# Side-chain substitutions in a minibinder against an XRE family transcriptional regulator

A surface built largely from small and polar residues offers little hydrophobic area to bury, and its polar groups need new partners when a binder displaces their water. This site on an XRE family transcriptional regulator poses that problem, with threonines, alanines and serines lying beside an arginine and exposed backbone. All structures and binding outcomes here are computed rather than measured.

Target sequence: MFSPSKLKHYRLANNLSQTAIANKLGVTRATLSAWETGKTVPNKKHLQELVQLLHTHPDNLQEEHPHLTLYKQLNKTNKKRSMNSLMTFS

Starting 87-residue minibinder: MFERIMRKLRAIERAARRGEITADEAEALADEVGPMQLALEAELRRRGDYAALRRVKREYNEKASRLDAAIEERRRRERRERGEPPQ

Here is the predicted structure of the unmutated complex.
Amino acid sequence: MFSPSKLKHYRLANNLSQTAIANKLGVTRATLSAWETGKTVPNKKHLQELVQLLHTHPDNLQEEHPHLTLYKQLNKTNKKRSMNSLMTFS
Amino acid sequence: MFERIMRKLRAIERAARRGEITADEAEALADEVGPMQLALEAELRRRGDYAALRRVKREYNEKASRLDAAIEERRRRERRERGEPPQ
Repeated sequence: MFSPSKLKHYRLANNLSQTAIANKLGVTRATLSAWETGKTVPNKKHLQELVQLLHTHPDNLQEEHPHLTLYKQLNKTNKKRSMNSLMTFS
Repeated sequence: MFERIMRKLRAIERAARRGEITADEAEALADEVGPMQLALEAELRRRGDYAALRRVKREYNEKASRLDAAIEERRRRERRERGEPPQ
């Protein structure tokens, strides 16, 4: 399932504004904002374009299953047990 | 409808440049305008008026680019007002 927060994360990591991505995809900033706020989801074509533009993988723009996410974080987070988990789901 | 959308974006940009709203407030207001633009795009697509659709998308993104620049400048001003060095 598409992750609005991961989209925002990768966009900011690439130093791109919402409008810059929108222009490259042929959509408007309004569409990009709807994706990042979870009001709509990108279609398959746009998701593939985002993956290429953001230099990432389709799995990185999706929310992991909550159980699997917790398992992965326990393996990494034993060093930071008292901290909030890095959320890949809302 | 398109003229109203453009007026709203311009008003947000002006308010941010004048320091009347914060950068976060400007982003939130721009996000509130988005649904109006999406509704306009949907209507033009339904009519099959693809020339108008391309035009309003381009013009919206031109205003949005100016707004993005104004928001970034507003954030830099906010950092200076807190005594932080510019980044």

The binder meets the target through its second and third helices. Each design makes one mutation in the running best, initially the starting sequence, and is compared with it.

## Glu41→Asn

Taken on its own, Glu41→Asn appears to strongly disfavor predicted binding. Glu41, in binder helix 2, hydrogen-bonds to target Thr28, whereas the variant cannot be placed reliably on the target. Asparagine may lack the reach or charge that this bond needs.

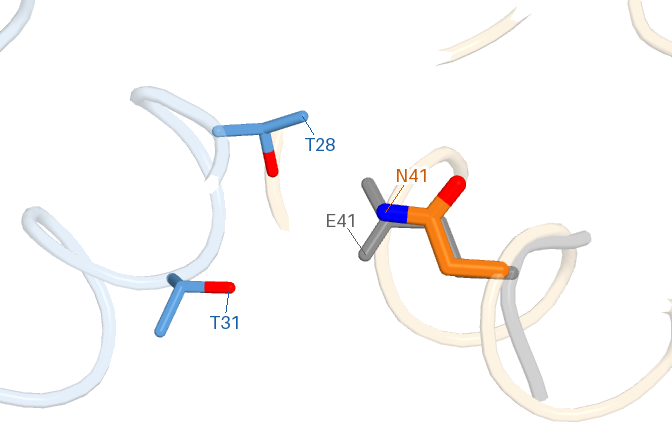
Glu41→Asn is overlaid on the earlier pose, with the old side chain gray, the new one orange, and target Thr28 and Thr31 blue. Throughout, dashed lines are the polar contacts of just the one model drawn; some don't hold up in repeat predictions, and the text doesn't count them.

## Leu38→Pro

Once Leu38→Pro is introduced, the modelled interaction weakens sharply. Leu38 rests against target Ala30 and Thr31, and no dependable complex emerges with proline. The mutation probably sacrifices that fit and may also distort helix 2.

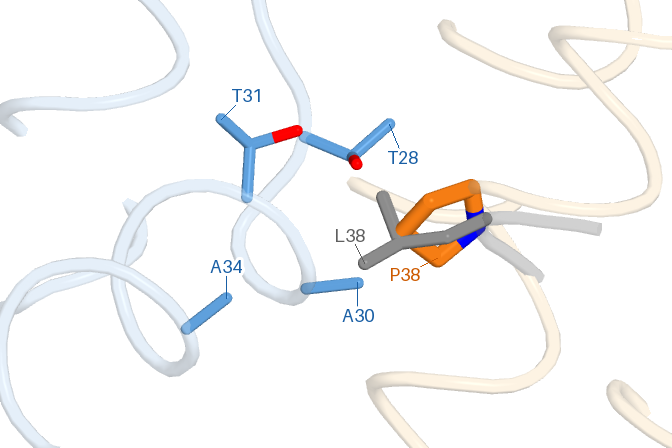
Leu38→Pro is overlaid on the earlier pose beside target Thr28, Ala30, Thr31 and Ala34.

## Gly34→Ile

With Gly34→Ile installed, the design is expected to prove a far inferior binder. Gly34, in helix 2, only grazes target Ala30, and the variant's placement is uncertain. Glycine may permit a close approach that a bulky side chain obstructs.

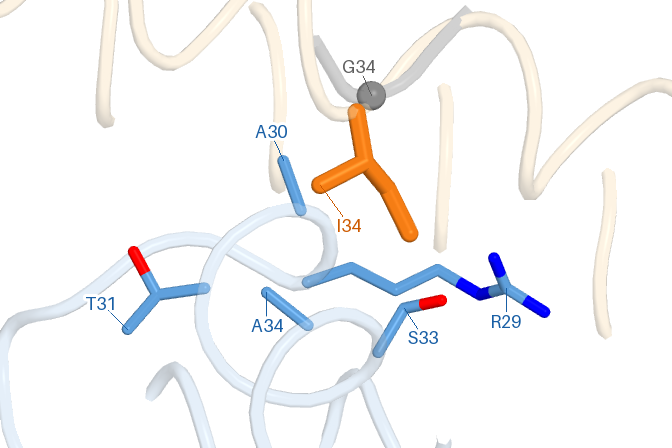
Gly34→Ile is overlaid on the earlier pose near target Ala30, Ser33 and Ala34.

## Glu84→Gly

The Glu84→Gly variant is predicted to bind about as strongly as the running best. Neither residue at this binder loop position keeps up a contact with the target, which likely explains the indifference. The mutation is not retained.

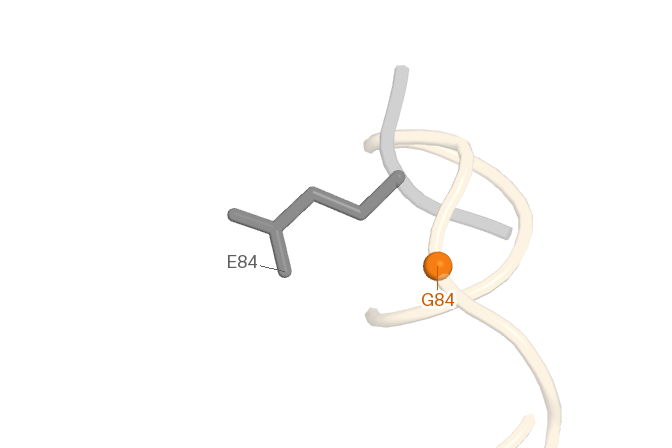
Glu84→Gly is shown with no target residue close enough to draw.

## Leu38→Met

By itself, Leu38→Met appears to disfavor computed binding. Methionine keeps this helix 2 position hydrophobic, yet yields no trustworthy bound arrangement. Leucine's branched shape may suit target Ala30 and Thr31 better than a flexible, linear chain does.

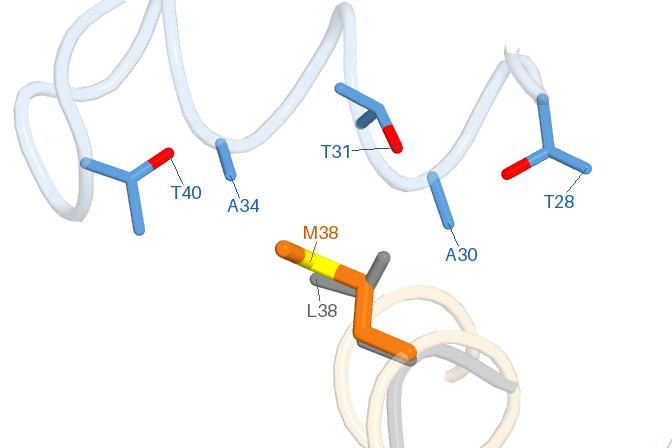
Leu38→Met is overlaid on the earlier pose near target Ala30, Thr31 and Ala34.

## Glu27→Pro

Once Glu27→Pro is introduced, the predicted interaction weakens. Glu27 makes only glancing contact with target Arg29, and the variant's position is unresolved, so contacts explain little. Proline lacks a backbone amide hydrogen and may unsettle helix 2.

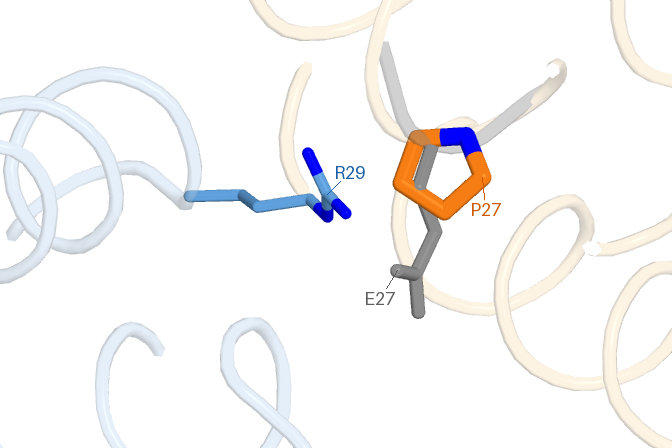
Glu27→Pro is overlaid on the earlier pose beside target Arg29.

## Gln37→Asn

With Gln37→Asn installed, the design is modelled as an inferior binder. Gln37, in helix 2, lies against target Ala30, while the variant has no well-defined docking. Asparagine keeps the amide but is a methylene shorter, suggesting that reach matters.

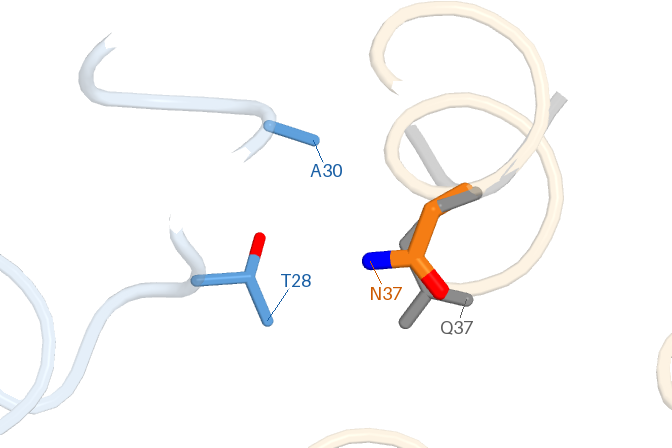
Gln37→Asn is overlaid on the earlier pose beside target Thr28 and Ala30.

## Ser65→His

The Ser65→His variant is expected to bind less strongly than the running best. Ser65, in helix 3, brushes target Thr19 and Asn23. Histidine's contacts cannot be assigned with confidence, but its ring may crowd this edge of the interface.

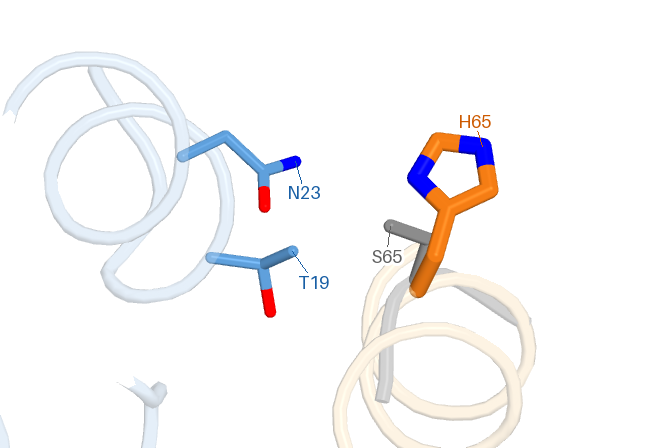
Ser65→His is shown with target Thr19 and Asn23.

## Lys57→Met

Taken alone, Lys57→Met appears to strongly favor predicted binding. Lys57, in helix 3, hydrogen-bonds to the backbone of target Gly26 and leans on Thr28. Methionine gives up that bond and settles against both Val27 and Thr28 of the target. It plausibly adds nonpolar contact while avoiding the cost of partly burying a charge. This design becomes the running best.

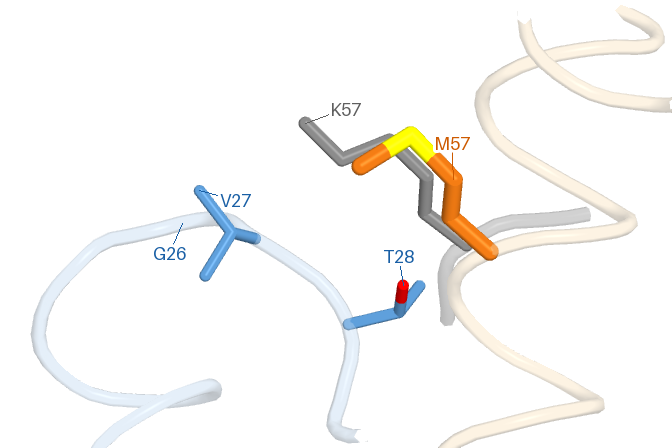
Lys57→Met is shown with target Gly26, Val27 and Thr28.

## Asp68→Glu

Once Asp68→Glu is introduced, the computed interaction strengthens. At this helix 3 position, both acids form a salt bridge with target Arg29 and hydrogen-bond to target Ser17 and Thr19, including the Thr19 backbone. Side-chain packing shifts from Ser17 to Thr19, while binder Ala64 loses its contact with Thr19. The extra methylene may let the carboxylate meet the same partners with better geometry. Glu68 joins Met57 in the running best.

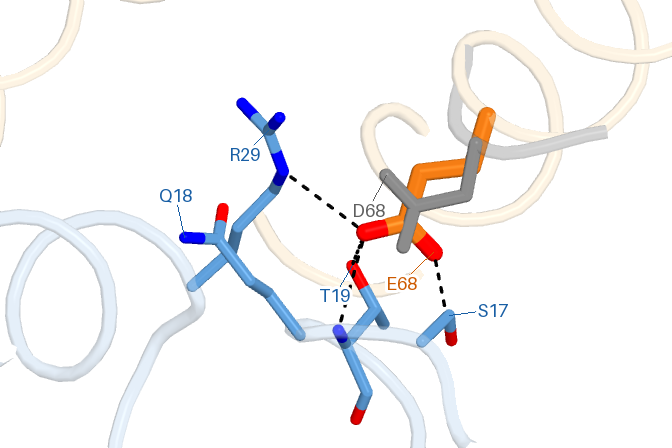
Asp68→Glu is shown with target Ser17, Gln18, Thr19 and Arg29.

## Gln37→Leu

With Gln37→Leu installed, the design is predicted to be a far inferior binder. Although Gln37 contacts the nonpolar target Ala30, leucine gives no reliable complex. Together with the asparagine result, this suggests a need for glutamine's longer, slender chain, and perhaps its polar tip.

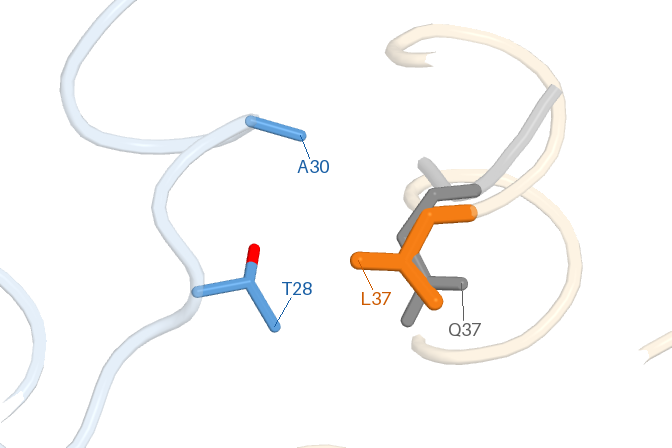
Gln37→Leu is shown with target Thr28 and Ala30.

## Gly34→Tyr

The Gly34→Tyr variant is computed to bind far less strongly than the running best. Glycine's light touch on target Ala30 gives way to an uncertain arrangement. Like isoleucine, tyrosine probably finds too little room between helix 2 and the target.

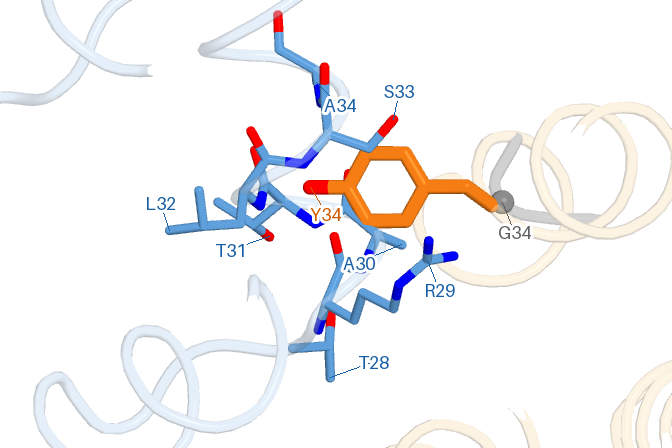
Gly34→Tyr is overlaid on the earlier pose beside target Thr28 through Ala34.

## Asn61→His

On its own, Asn61→His appears to greatly disfavor modelled binding. From helix 3, Asn61 hydrogen-bonds to target Asn23 and the backbone of Val27 and Arg29, while nestling against Thr19 and Thr28. The variant has no convincing placement, possibly because a ring cannot reproduce the amide's donor and acceptor geometry.

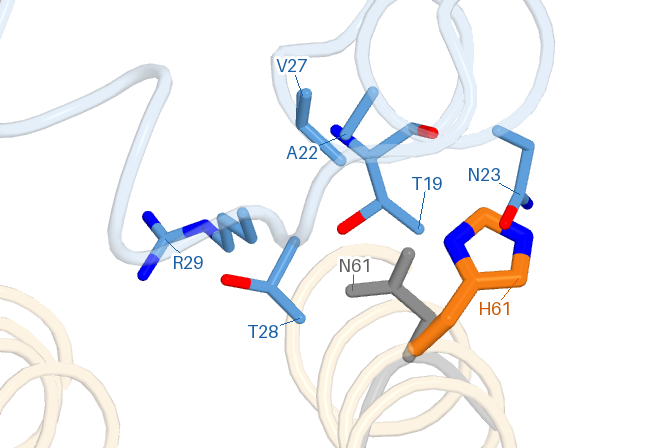
Asn61→His is overlaid on the earlier pose near target Thr19, Asn23, Val27 and Arg29.

## Tyr60→Arg

Once Tyr60→Arg is introduced, the predicted interaction weakens greatly. Tyr60, in helix 3, covers target Thr28 and Ala30, whereas arginine leaves the binding mode undetermined. A flexible cation is likely a poor substitute for a broad aromatic face over these small residues.

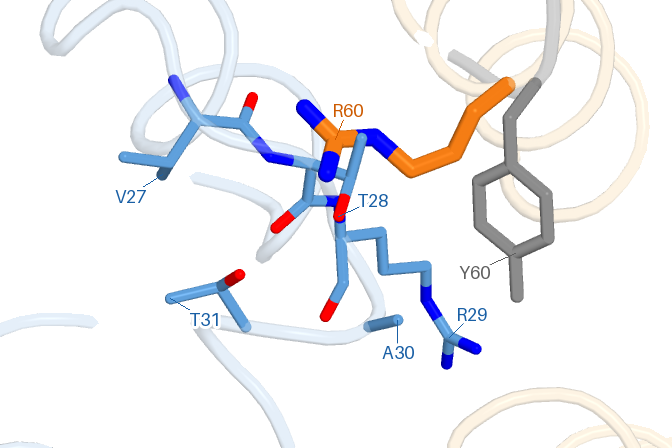
Tyr60→Arg is overlaid on the earlier pose beside target Val27 through Thr31.

## Glu68→Asn

With Glu68→Asn installed, the design is expected to prove a much poorer binder. Glu68 engages target Ser17, Thr19 and Arg29, and the variant cannot be docked with confidence. Neutral asparagine cannot form the salt bridge and may hold the neighboring hydrogen bonds less well.

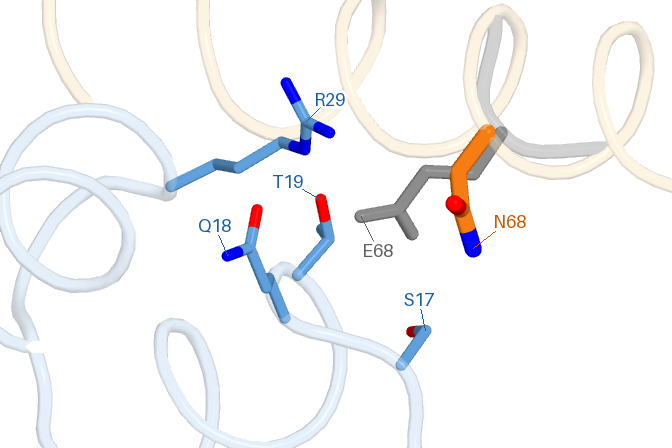
Glu68→Asn is overlaid on the earlier pose beside target Ser17, Gln18, Thr19 and Arg29.

## Asn61→Ser

The Asn61→Ser variant is predicted to bind much less strongly than the running best. Its bound geometry is unclear, but serine seems too short to span target Asn23 and the Val27 and Arg29 backbone as asparagine does. Losses with both larger and smaller polar residues point to a specific fit for the amide.

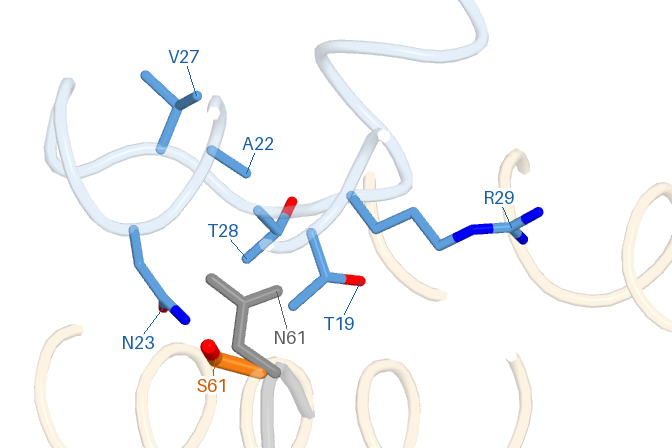
Asn61→Ser is overlaid on the earlier pose near target Thr19, Asn23, Val27 and Arg29.

## Asp31→Asn

Taken on its own, Asp31→Asn appears to favor computed binding. In the starting design, Asp31 of helix 2 forms a salt bridge with target Arg29 and a hydrogen bond with Ser33, but in the running best it scarcely reaches either. Asparagine hydrogen-bonds to both. With binder Glu68 already paired with Arg29, a neutral amide may serve here at a lower desolvation cost. The mutation is carried forward.

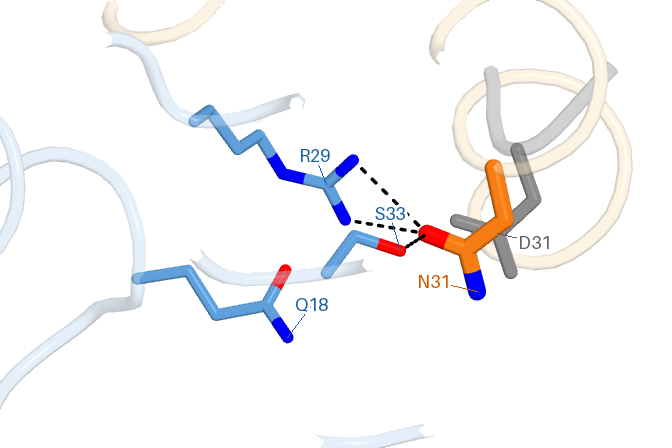
Asp31→Asn is shown with target Gln18, Arg29 and Ser33.

## Glu41→Leu

Once Glu41→Leu is introduced, the modelled interaction weakens severely. Leucine's side chain cannot replace the hydrogen bond to target Thr28, and the resulting complex is poorly defined. Alongside the asparagine result, this suggests that the position needs both reach and a polar, perhaps charged, end.

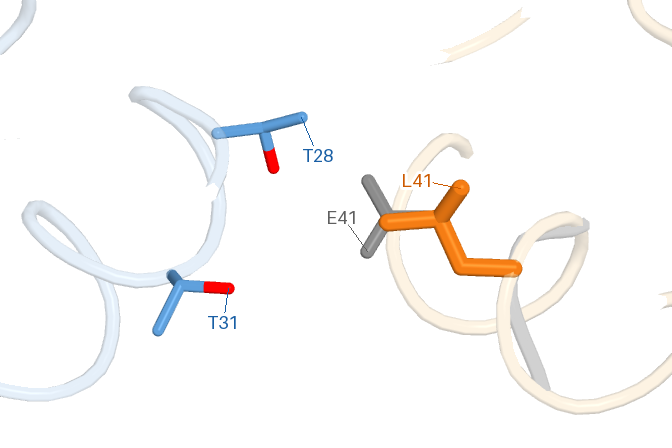
Glu41→Leu is overlaid on the earlier pose beside target Thr28 and Thr31.

## What the target wants from a binder

The best design overall combines Lys57→Met, Asp68→Glu and Asp31→Asn. It has a confidently modelled interface and is predicted to bind far better than the starting design.

Final sequence: MFERIMRKLRAIERAARRGEITADEAEALANEVGPMQLALEAELRRRGDYAALRRVMREYNEKASRLEAAIEERRRRERRERGEPPQ

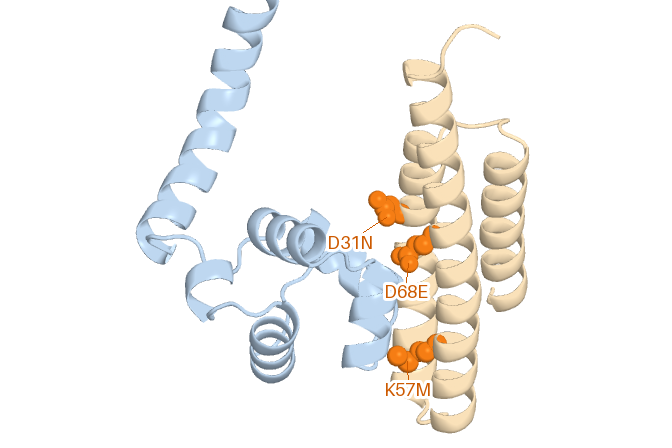
The final complex shows the target in pale blue and the binder in pale orange, with side chains that differ from the start as orange spheres.

The predictions favor closely fitted polar side chains around a modest nonpolar patch. On binder helix 3, they favor asparagine at 61 for target Asn23 and the nearby backbone, and an acid at 68, preferably glutamate, for target Ser17, Thr19 and Arg29. Methionine at 57 and tyrosine at 60 together cover target Val27, Thr28 and Ala30.

On binder helix 2, they favor a neutral amide at 31 for target Arg29 and Ser33, at least alongside binder Met57 and Glu68, and glutamate at 41 for target Thr28. Glutamine at 37 and leucine at 38 supply the packing around target Ala30 and Thr31.

They disfavor bulk at binder positions 34 and 65, proline in helix 2, and shorter side chains at 37, 41 and 68. A residue that makes little contact is not necessarily free to change, and even a chemically similar replacement can lower predicted affinity when its length or shape differs.